Engineer: The target is an ester cyclase from a Chloroflexota bacterium: MSDLTSRNKALMRRVYEELWNQARASQAVEIFDRPQGVERFVSQFLSSFPDLQHTIEEMIAEDDRVAVRFSARGTHTGQWLHFAPTGLSIQYTGVTLARFARDKIIAHETWWDKAGLMEQIMGGKQ

The starting nanobody, numbered sequentially along its chain, is: QVQLVESGGGLVQAGGSLRLSCAVSGRSLLDFTMGWFRQAPGKEREFVAGINWDGSRTYVADSAKGRFTISRDNAKNSVYLQMDSLKPEDTALYYCAARASYDFFRSTSESQYDYWGQGTQVTVSS

Co-folded model of the target and the binder:
Amino acid sequence: MSDLTSRNKALMRRVYEELWNQARASQAVEIFDRPQGVERFVSQFLSSFPDLQHTIEEMIAEDDRVAVRFSARGTHTGQWLHFAPTGLSIQYTGVTLARFARDKIIAHETWWDKAGLMEQIMGGKQ
Amino acid sequence: QVQLVESGGGLVQAGGSLRLSCAVSGRSLLDFTMGWFRQAPGKEREFVAGINWDGSRTYVADSAKGRFTISRDNAKNSVYLQMDSLKPEDTALYYCAARASYDFFRSTSESQYDYWGQGTQVTVSS
Repeated sequence: MSDLTSRNKALMRRVYEELWNQARASQAVEIFDRPQGVERFVSQFLSSFPDLQHTIEEMIAEDDRVAVRFSARGTHTGQWLHFAPTGLSIQYTGVTLARFARDKIIAHETWWDKAGLMEQIMGGKQ
Repeated sequence: QVQLVESGGGLVQAGGSLRLSCAVSGRSLLDFTMGWFRQAPGKEREFVAGINWDGSRTYVADSAKGRFTISRDNAKNSVYLQMDSLKPEDTALYYCAARASYDFFRSTSESQYDYWGQGTQVTVSS
């Protein structure tokens, strides 16, 4: 294992532990080369699910890339998309693939179960 | 309430140009990756072009590559599709779509988009 992959995994862990789990969206400036979009999105998503917590289920790294399989849990207490708050407990899973350079995330993509989250909100207790 | 309103469609001869506009209201354009889709009669709706939240990345479908350009004007909260060298096969109803996202992930699947306009007709005569 190279020191590079270890440093990249540590940065990726900070995304979940700091930005998401501690609601420190402003820390994006230390981790991302273009942090403003990430900061804005994390802040807005947490306004919908302020108690959201991510769990890193699996993390692998090779060369300049890191992949994370994660799960998340929270409560729907703010407006999300066209959905008014429901008070429902929610959960979803996803995968993020990130590419690193100069000790920053320079590109990332996330695939997550948004449809499943919508189904929970729409049909959970109806 | 997020609303998307397309304009700028019409009848044009092959080889001509049109510029479509999409005005977004209810939320800042900075919250969204924006896309253009089109649907010809009897066909499935298909991706045409997309632009990320800060405009740093654009994506154009192979069928429109080199001919269509997507752009955004954050001050006017609007997205544009410049269509040059139009062909009869470009005839379709063109839709603007918005996707809330924190990554730079390109999405060509309509299921990834949260808000849709009513569409504007483009007709290209031979």

Analyst: All the structures and outcomes we discuss are computed predictions, plausible but untested by experiment.

Engineer: How does N52D+A100G fare?

Analyst: It outperforms the starting design in silico and becomes the incumbent. In the binder's CDR2, Asn52 has no lasting contact, whereas Asp52 joins Asp54 in forming a salt bridge to the target's Arg34. In CDR3, Gly100 only grazes the target's Phe41, as alanine does, while neighbouring Ser101 gains a hydrogen bond to the backbone of target Gly37. The added charge pair is a plausible cause, though the two mutations come together.

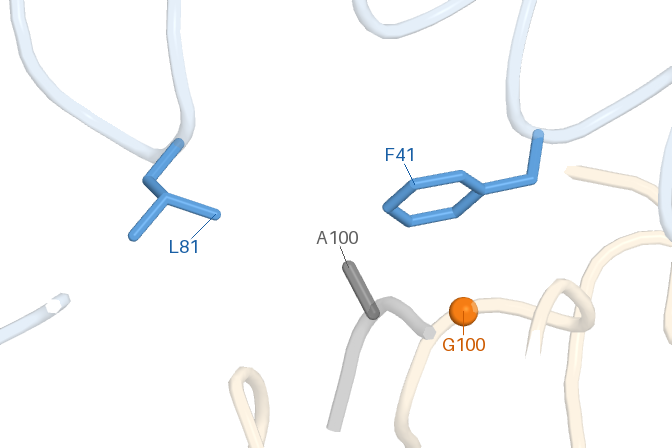
A100G near target Phe41 and Leu81, with the old side chain gray, the new one orange and target residues blue. These views use one predicted model apiece and draw its polar contacts as dashes; only those that persist from model to model count as bonds in the text.

Engineer: What about L30F+G100Y on top of that?

Analyst: The mutant ranks far worse, with no reliable placement on the target. In the incumbent, CDR1's Leu30 rests against target Arg40, and Gly100 lies near target Phe41. Two new aromatic rings may crowd these spots, but that is an inference.

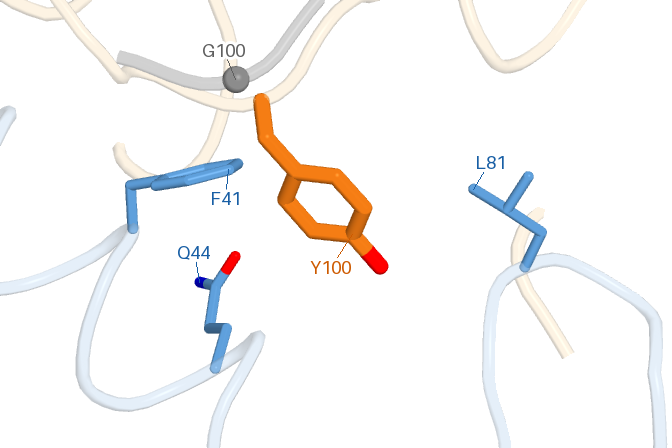
G100Y with target Phe41, Gln44 and Leu81.

Engineer: And D54N+S107G+Y115T?

Analyst: It underperforms badly in silico, and its bound arrangement is uncertain. Asn54 lacks the charge that pairs with target Arg34, and Thr115 lacks the ring that lies against target Leu81. The binder's Ser107 only skims target Glu109, so the other two losses look more suspect.

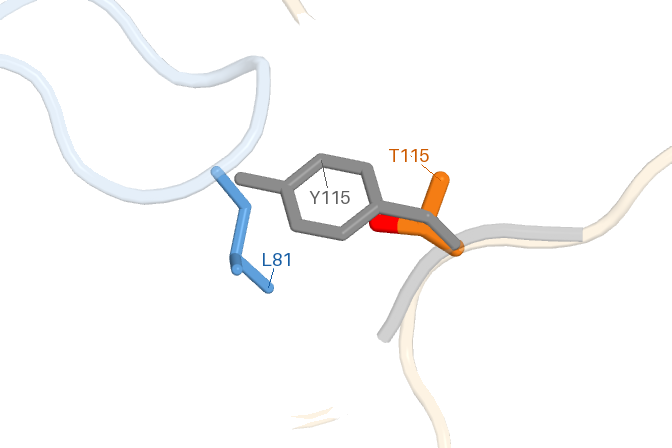
Y115T beside target Leu81, with the mutant laid onto the incumbent's pose.

Engineer: What does D54S+Y102M+D114F do?

Analyst: It ranks far below the incumbent and cannot be placed with confidence. Two salt bridges lose their acid: binder Asp54 to target Arg34, and binder Asp114 to target Lys114. Flexible methionine also replaces CDR3's Tyr102, whose ring nestles among the target's Trp20, Val38, Phe41, Val42 and His108. Any of these could be costly.

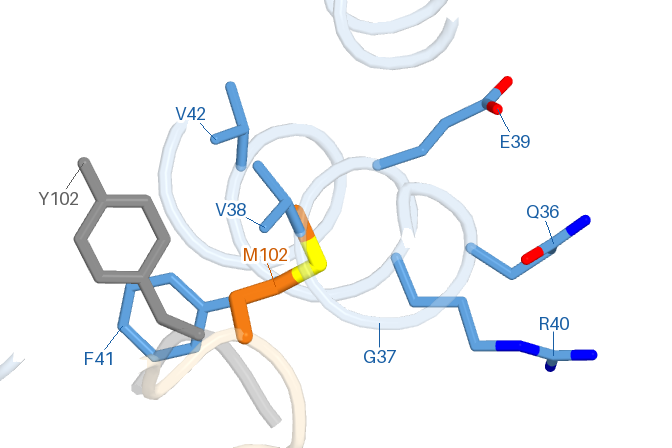
Y102M laid onto the incumbent's pose, beside target residues Gln36 through Val42.

Engineer: How about D54S+R57T+F105Q?

Analyst: This also ranks far worse, without a dependable pose. The binder's Arg57 sits near the like-charged target Arg34, but it also hydrogen-bonds to the backbone of target Ile106, while binder Phe105 leans on target Glu109. Three failed mutants now share the loss of Asp54, which suggests its charge matters, though none isolates it.

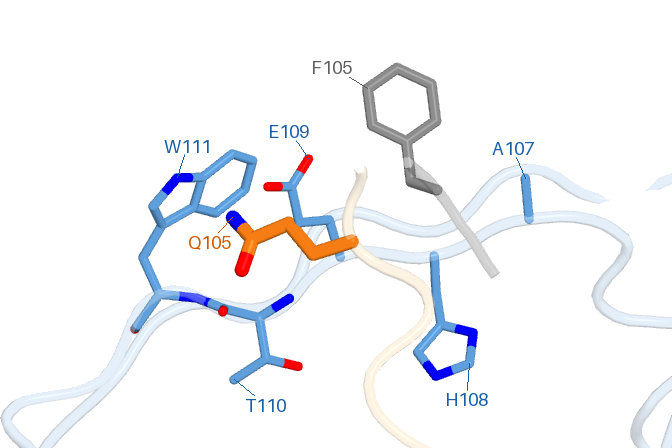
F105Q laid onto the incumbent's pose, beside target residues Ala107 through Trp111.

Engineer: What happens with L30D+S56R?

Analyst: It ranks about level, so the incumbent stays. Asp30 keeps little of leucine's contact with target Arg40 and forms no salt bridge. Arg56 gives up serine's hydrogen bond to target Arg34, and binder Trp53 loses its packing there too. These contacts may be dispensable, unless opposing effects cancel.

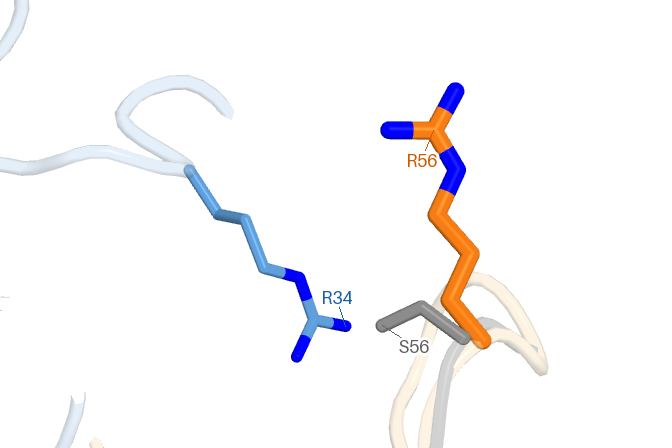
S56R next to target Arg34.

Engineer: And R27I+D52L?

Analyst: That underperforms by a wide margin in silico, leaving no trustworthy pose. CDR1's Arg27 only brushes target Gln44, whereas Asp52 pairs with target Arg34. Putting a nonpolar leucine beside that charge is the likelier problem.

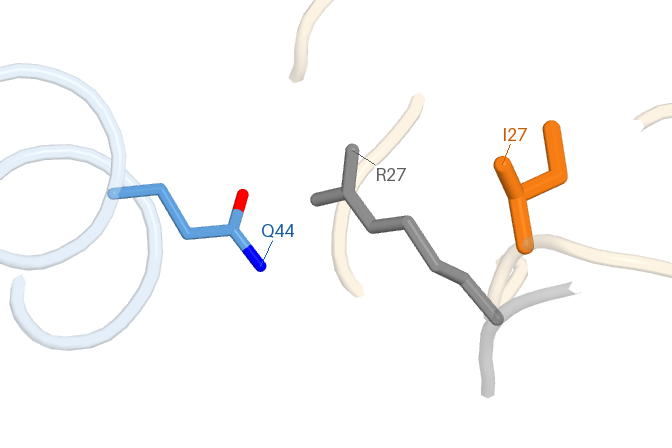
R27I next to target Gln44.

Engineer: Where does R27T+R57Q+Q112W land?

Analyst: Far lower in the ranking, with its placement unresolved. It removes the binder's Arg57, which bonds to the target backbone, and puts a bulky tryptophan where binder Gln112 lightly meets target Thr110 and Lys114. Lost bonding or crowding could be responsible, as could the loss of Arg27; the contacts don't settle it.

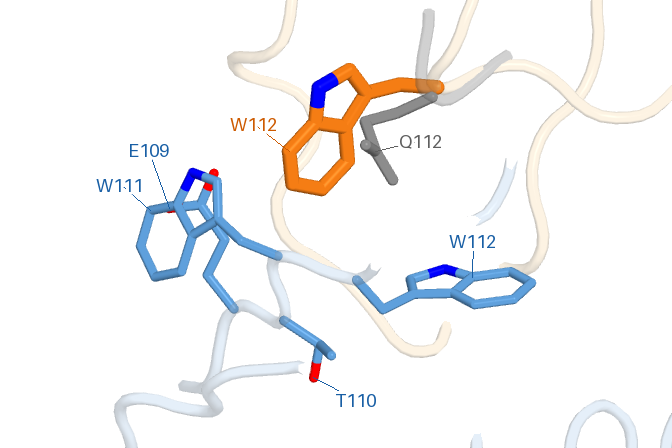
Q112W with target Glu109, Thr110, Trp111 and Trp112.

Engineer: What about S56R+R106P?

Analyst: It ranks better, and both mutations join the incumbent. Arg56 again trades a hydrogen bond to target Arg34 for a glancing contact. The binder's Arg106 hardly reaches target Glu109, and Pro106 has no stable contact. Nearby, binder Asp103 gains hydrogen bonds to target His108 and Thr110, although Phe105 eases off target Glu109. Proline restricts the backbone, so it may set CDR3 against this target strand, but its effect isn't isolated.

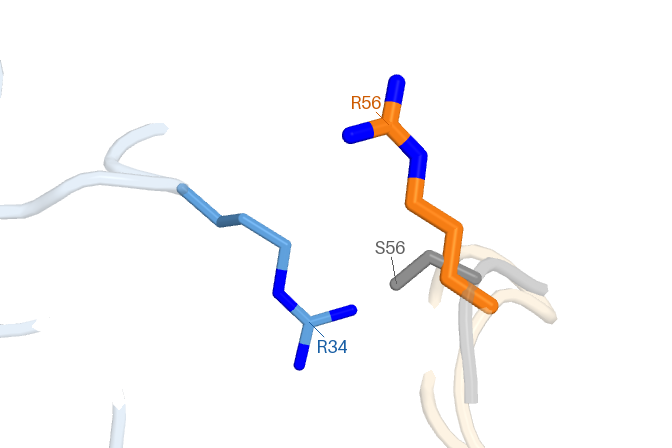
S56R beside target Arg34.

Engineer: How does Y102F+F105L compare?

Analyst: It underperforms the new incumbent in silico. Phe102 still lies against the target's Val38, Phe41, Val42 and His108, but loses tyrosine's hydrogen bond and packing with Trp20, along with the backbone bond to His108. Binder position 105 is marginal before and after. The weakened pocket contacts may explain the drop, though Leu105 could contribute.

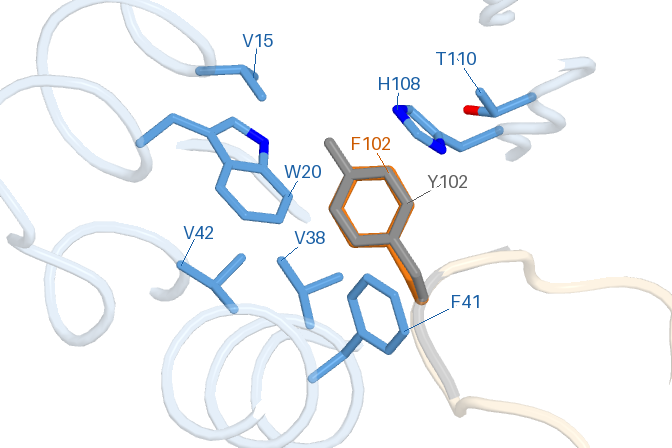
Y102F among target residues including Trp20, Val38, Phe41, Val42 and His108.

Engineer: And S101N+Y102G+D103S?

Analyst: The ranking falls steeply, and no credible pose emerges. Glycine removes the ring that fills the target's pocket, Ser103 lacks the carboxylate suited to bonding with target His108 and Thr110, and Asn101 enlarges a residue lying against target Gly37. Together they probably dismantle the core of the interface.

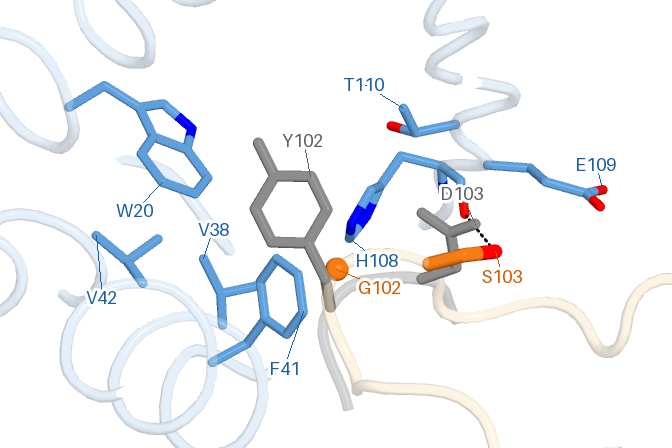
Y102G+D103S with target Trp20, Val38, Phe41, Val42 and His108 through Thr110.

Engineer: What comes of D52N+R56S+S101D?

Analyst: It ranks far worse. Returning to Asn52 loses a salt bridge to target Arg34, which Ser56, like arginine, scarcely meets. Asp101 abandons serine's bond to target Gly37 and lies against target Phe41, a poor partner for a charge. Binder Tyr102 and Asp103 also lose hydrogen bonds. The damage appears spread over both loops, so no single mutation takes the blame.

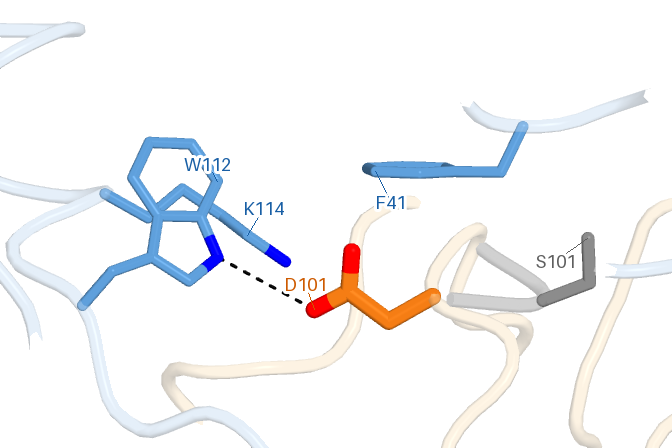
S101D with target Phe41, Trp112 and Lys114, the old binder laid onto the new pose.

Engineer: How about R99L+Y102F+F105L?

Analyst: It underperforms heavily in silico and has no convincing placement. Y102F+F105L alone costs less against the same incumbent, so R99L appears to add harm. The binder's Arg99 has no persistent target contact there, so contacts don't explain this; it may support the shape of CDR3.

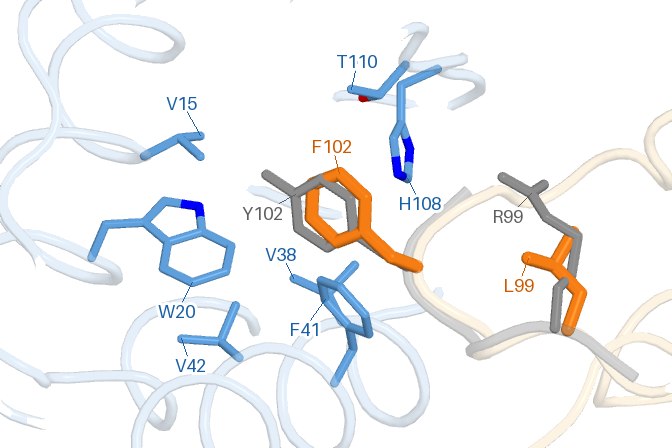
Y102F+R99L with target residues including Trp20, Val38, Phe41 and His108.

Engineer: What does G100V+S101D+Y102F give?

Analyst: It ranks better and becomes the incumbent, with a shifted pose. Where glycine hardly reaches target Phe41, Val100 packs against both Phe41 and Leu81, and its backbone bonds to target Lys114. Asp101 leaves target Gly37 for a hydrogen bond to target Trp112 and a salt bridge with Lys114. Phe102 cannot hydrogen-bond to target Trp20, but keeps packing there and retains the backbone bond to target His108. The binder's Asp114 and Tyr115 also reach target His82, while Asp103 loses its recently gained bonds.

S101D and Y102F both appear in losing mutants, so their value seems to depend on context. Valine may seat the loop so that the aspartate finds a positive partner.

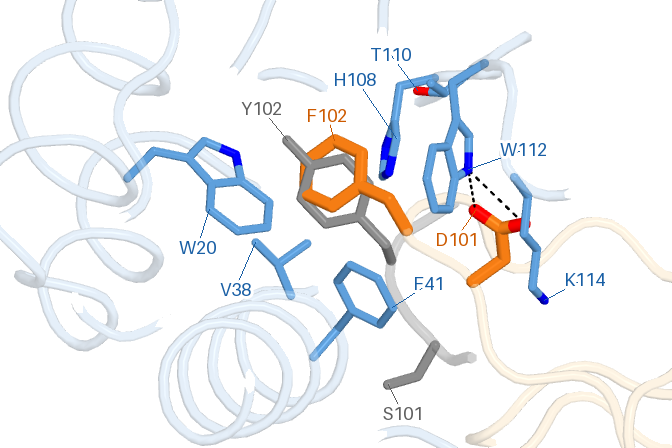
Y102F+S101D with target residues including Trp20, Phe41, His108, Trp112 and Lys114.

Engineer: And L30F+D101Y+D103N?

Analyst: That mutant ranks far worse. Tyr101 moves onto the target's Gly37, Val38, Phe41 and His108, giving up aspartate's bonds to Trp112 and Lys114, and binder Val100 loses its hold on target Leu81 and Lys114. Phe30 makes less contact with target Arg40 than leucine does, while Asn103 keeps the bond to target Thr110's backbone. Disruption around position 101 seems the likeliest cause.

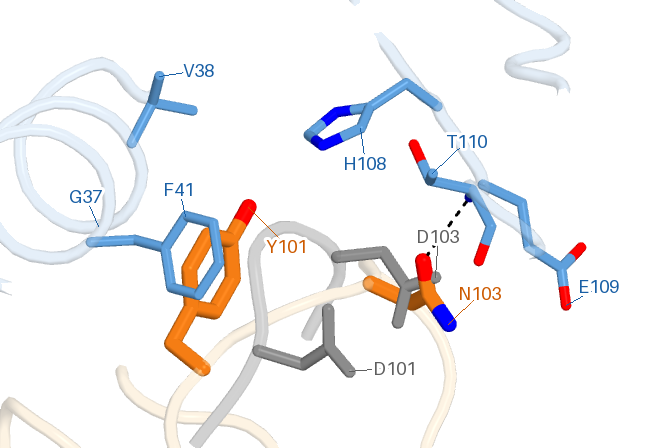
D101Y+D103N with target Gly37, Val38, Phe41 and His108 through Thr110, the old binder laid onto the new pose.

Engineer: Which design is best overall?

Analyst: The one carrying N52D+S56R+A100V+S101D+Y102F+R106P. It ranks far better than the start, and its interface is predicted with confidence: QVQLVESGGGLVQAGGSLRLSCAVSGRSLLDFTMGWFRQAPGKEREFVAGIDWDGRRTYVADSAKGRFTISRDNAKNSVYLQMDSLKPEDTALYYCAARVDFDFFPSTSESQYDYWGQGTQVTVSS

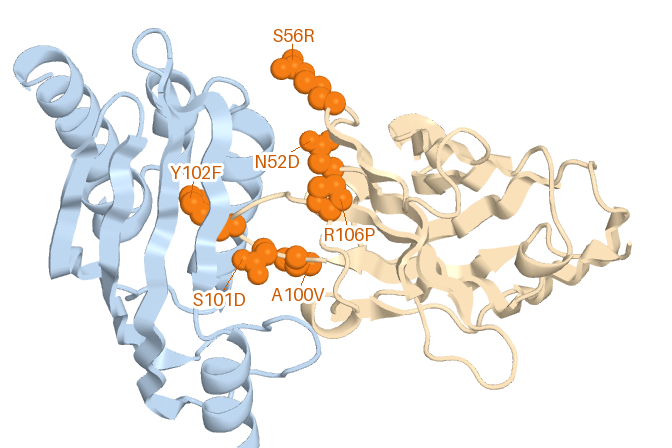
The whole final complex, with the target pale blue, the binder pale orange and side chains that differ from the start as orange spheres.

Engineer: So what does this target want from a binder?

Analyst: The predictions favor an aromatic ring at binder position 102, among the target's Trp20, Val38, Phe41 and His108. Tyrosine serves, as does phenylalanine alongside a compact hydrophobic Val100 and Asp101. Around that core, they favor acids facing the target's positive charges: Asp52 and Asp54 for Arg34, Asp31 for Arg40, and Asp101 and Asp114 for Lys114. The binder's Asp103 bonds to the target strand, perhaps helped by Pro106, while its Trp53, Phe104 and Tyr115 add aromatic packing.

Designs that drop the acids facing Arg34, remove the ring at 102, put tyrosine at 100 or 101, or swap Arg99 for leucine are disfavored. Because the mutations come in groups, these preferences are best read as applying to combinations.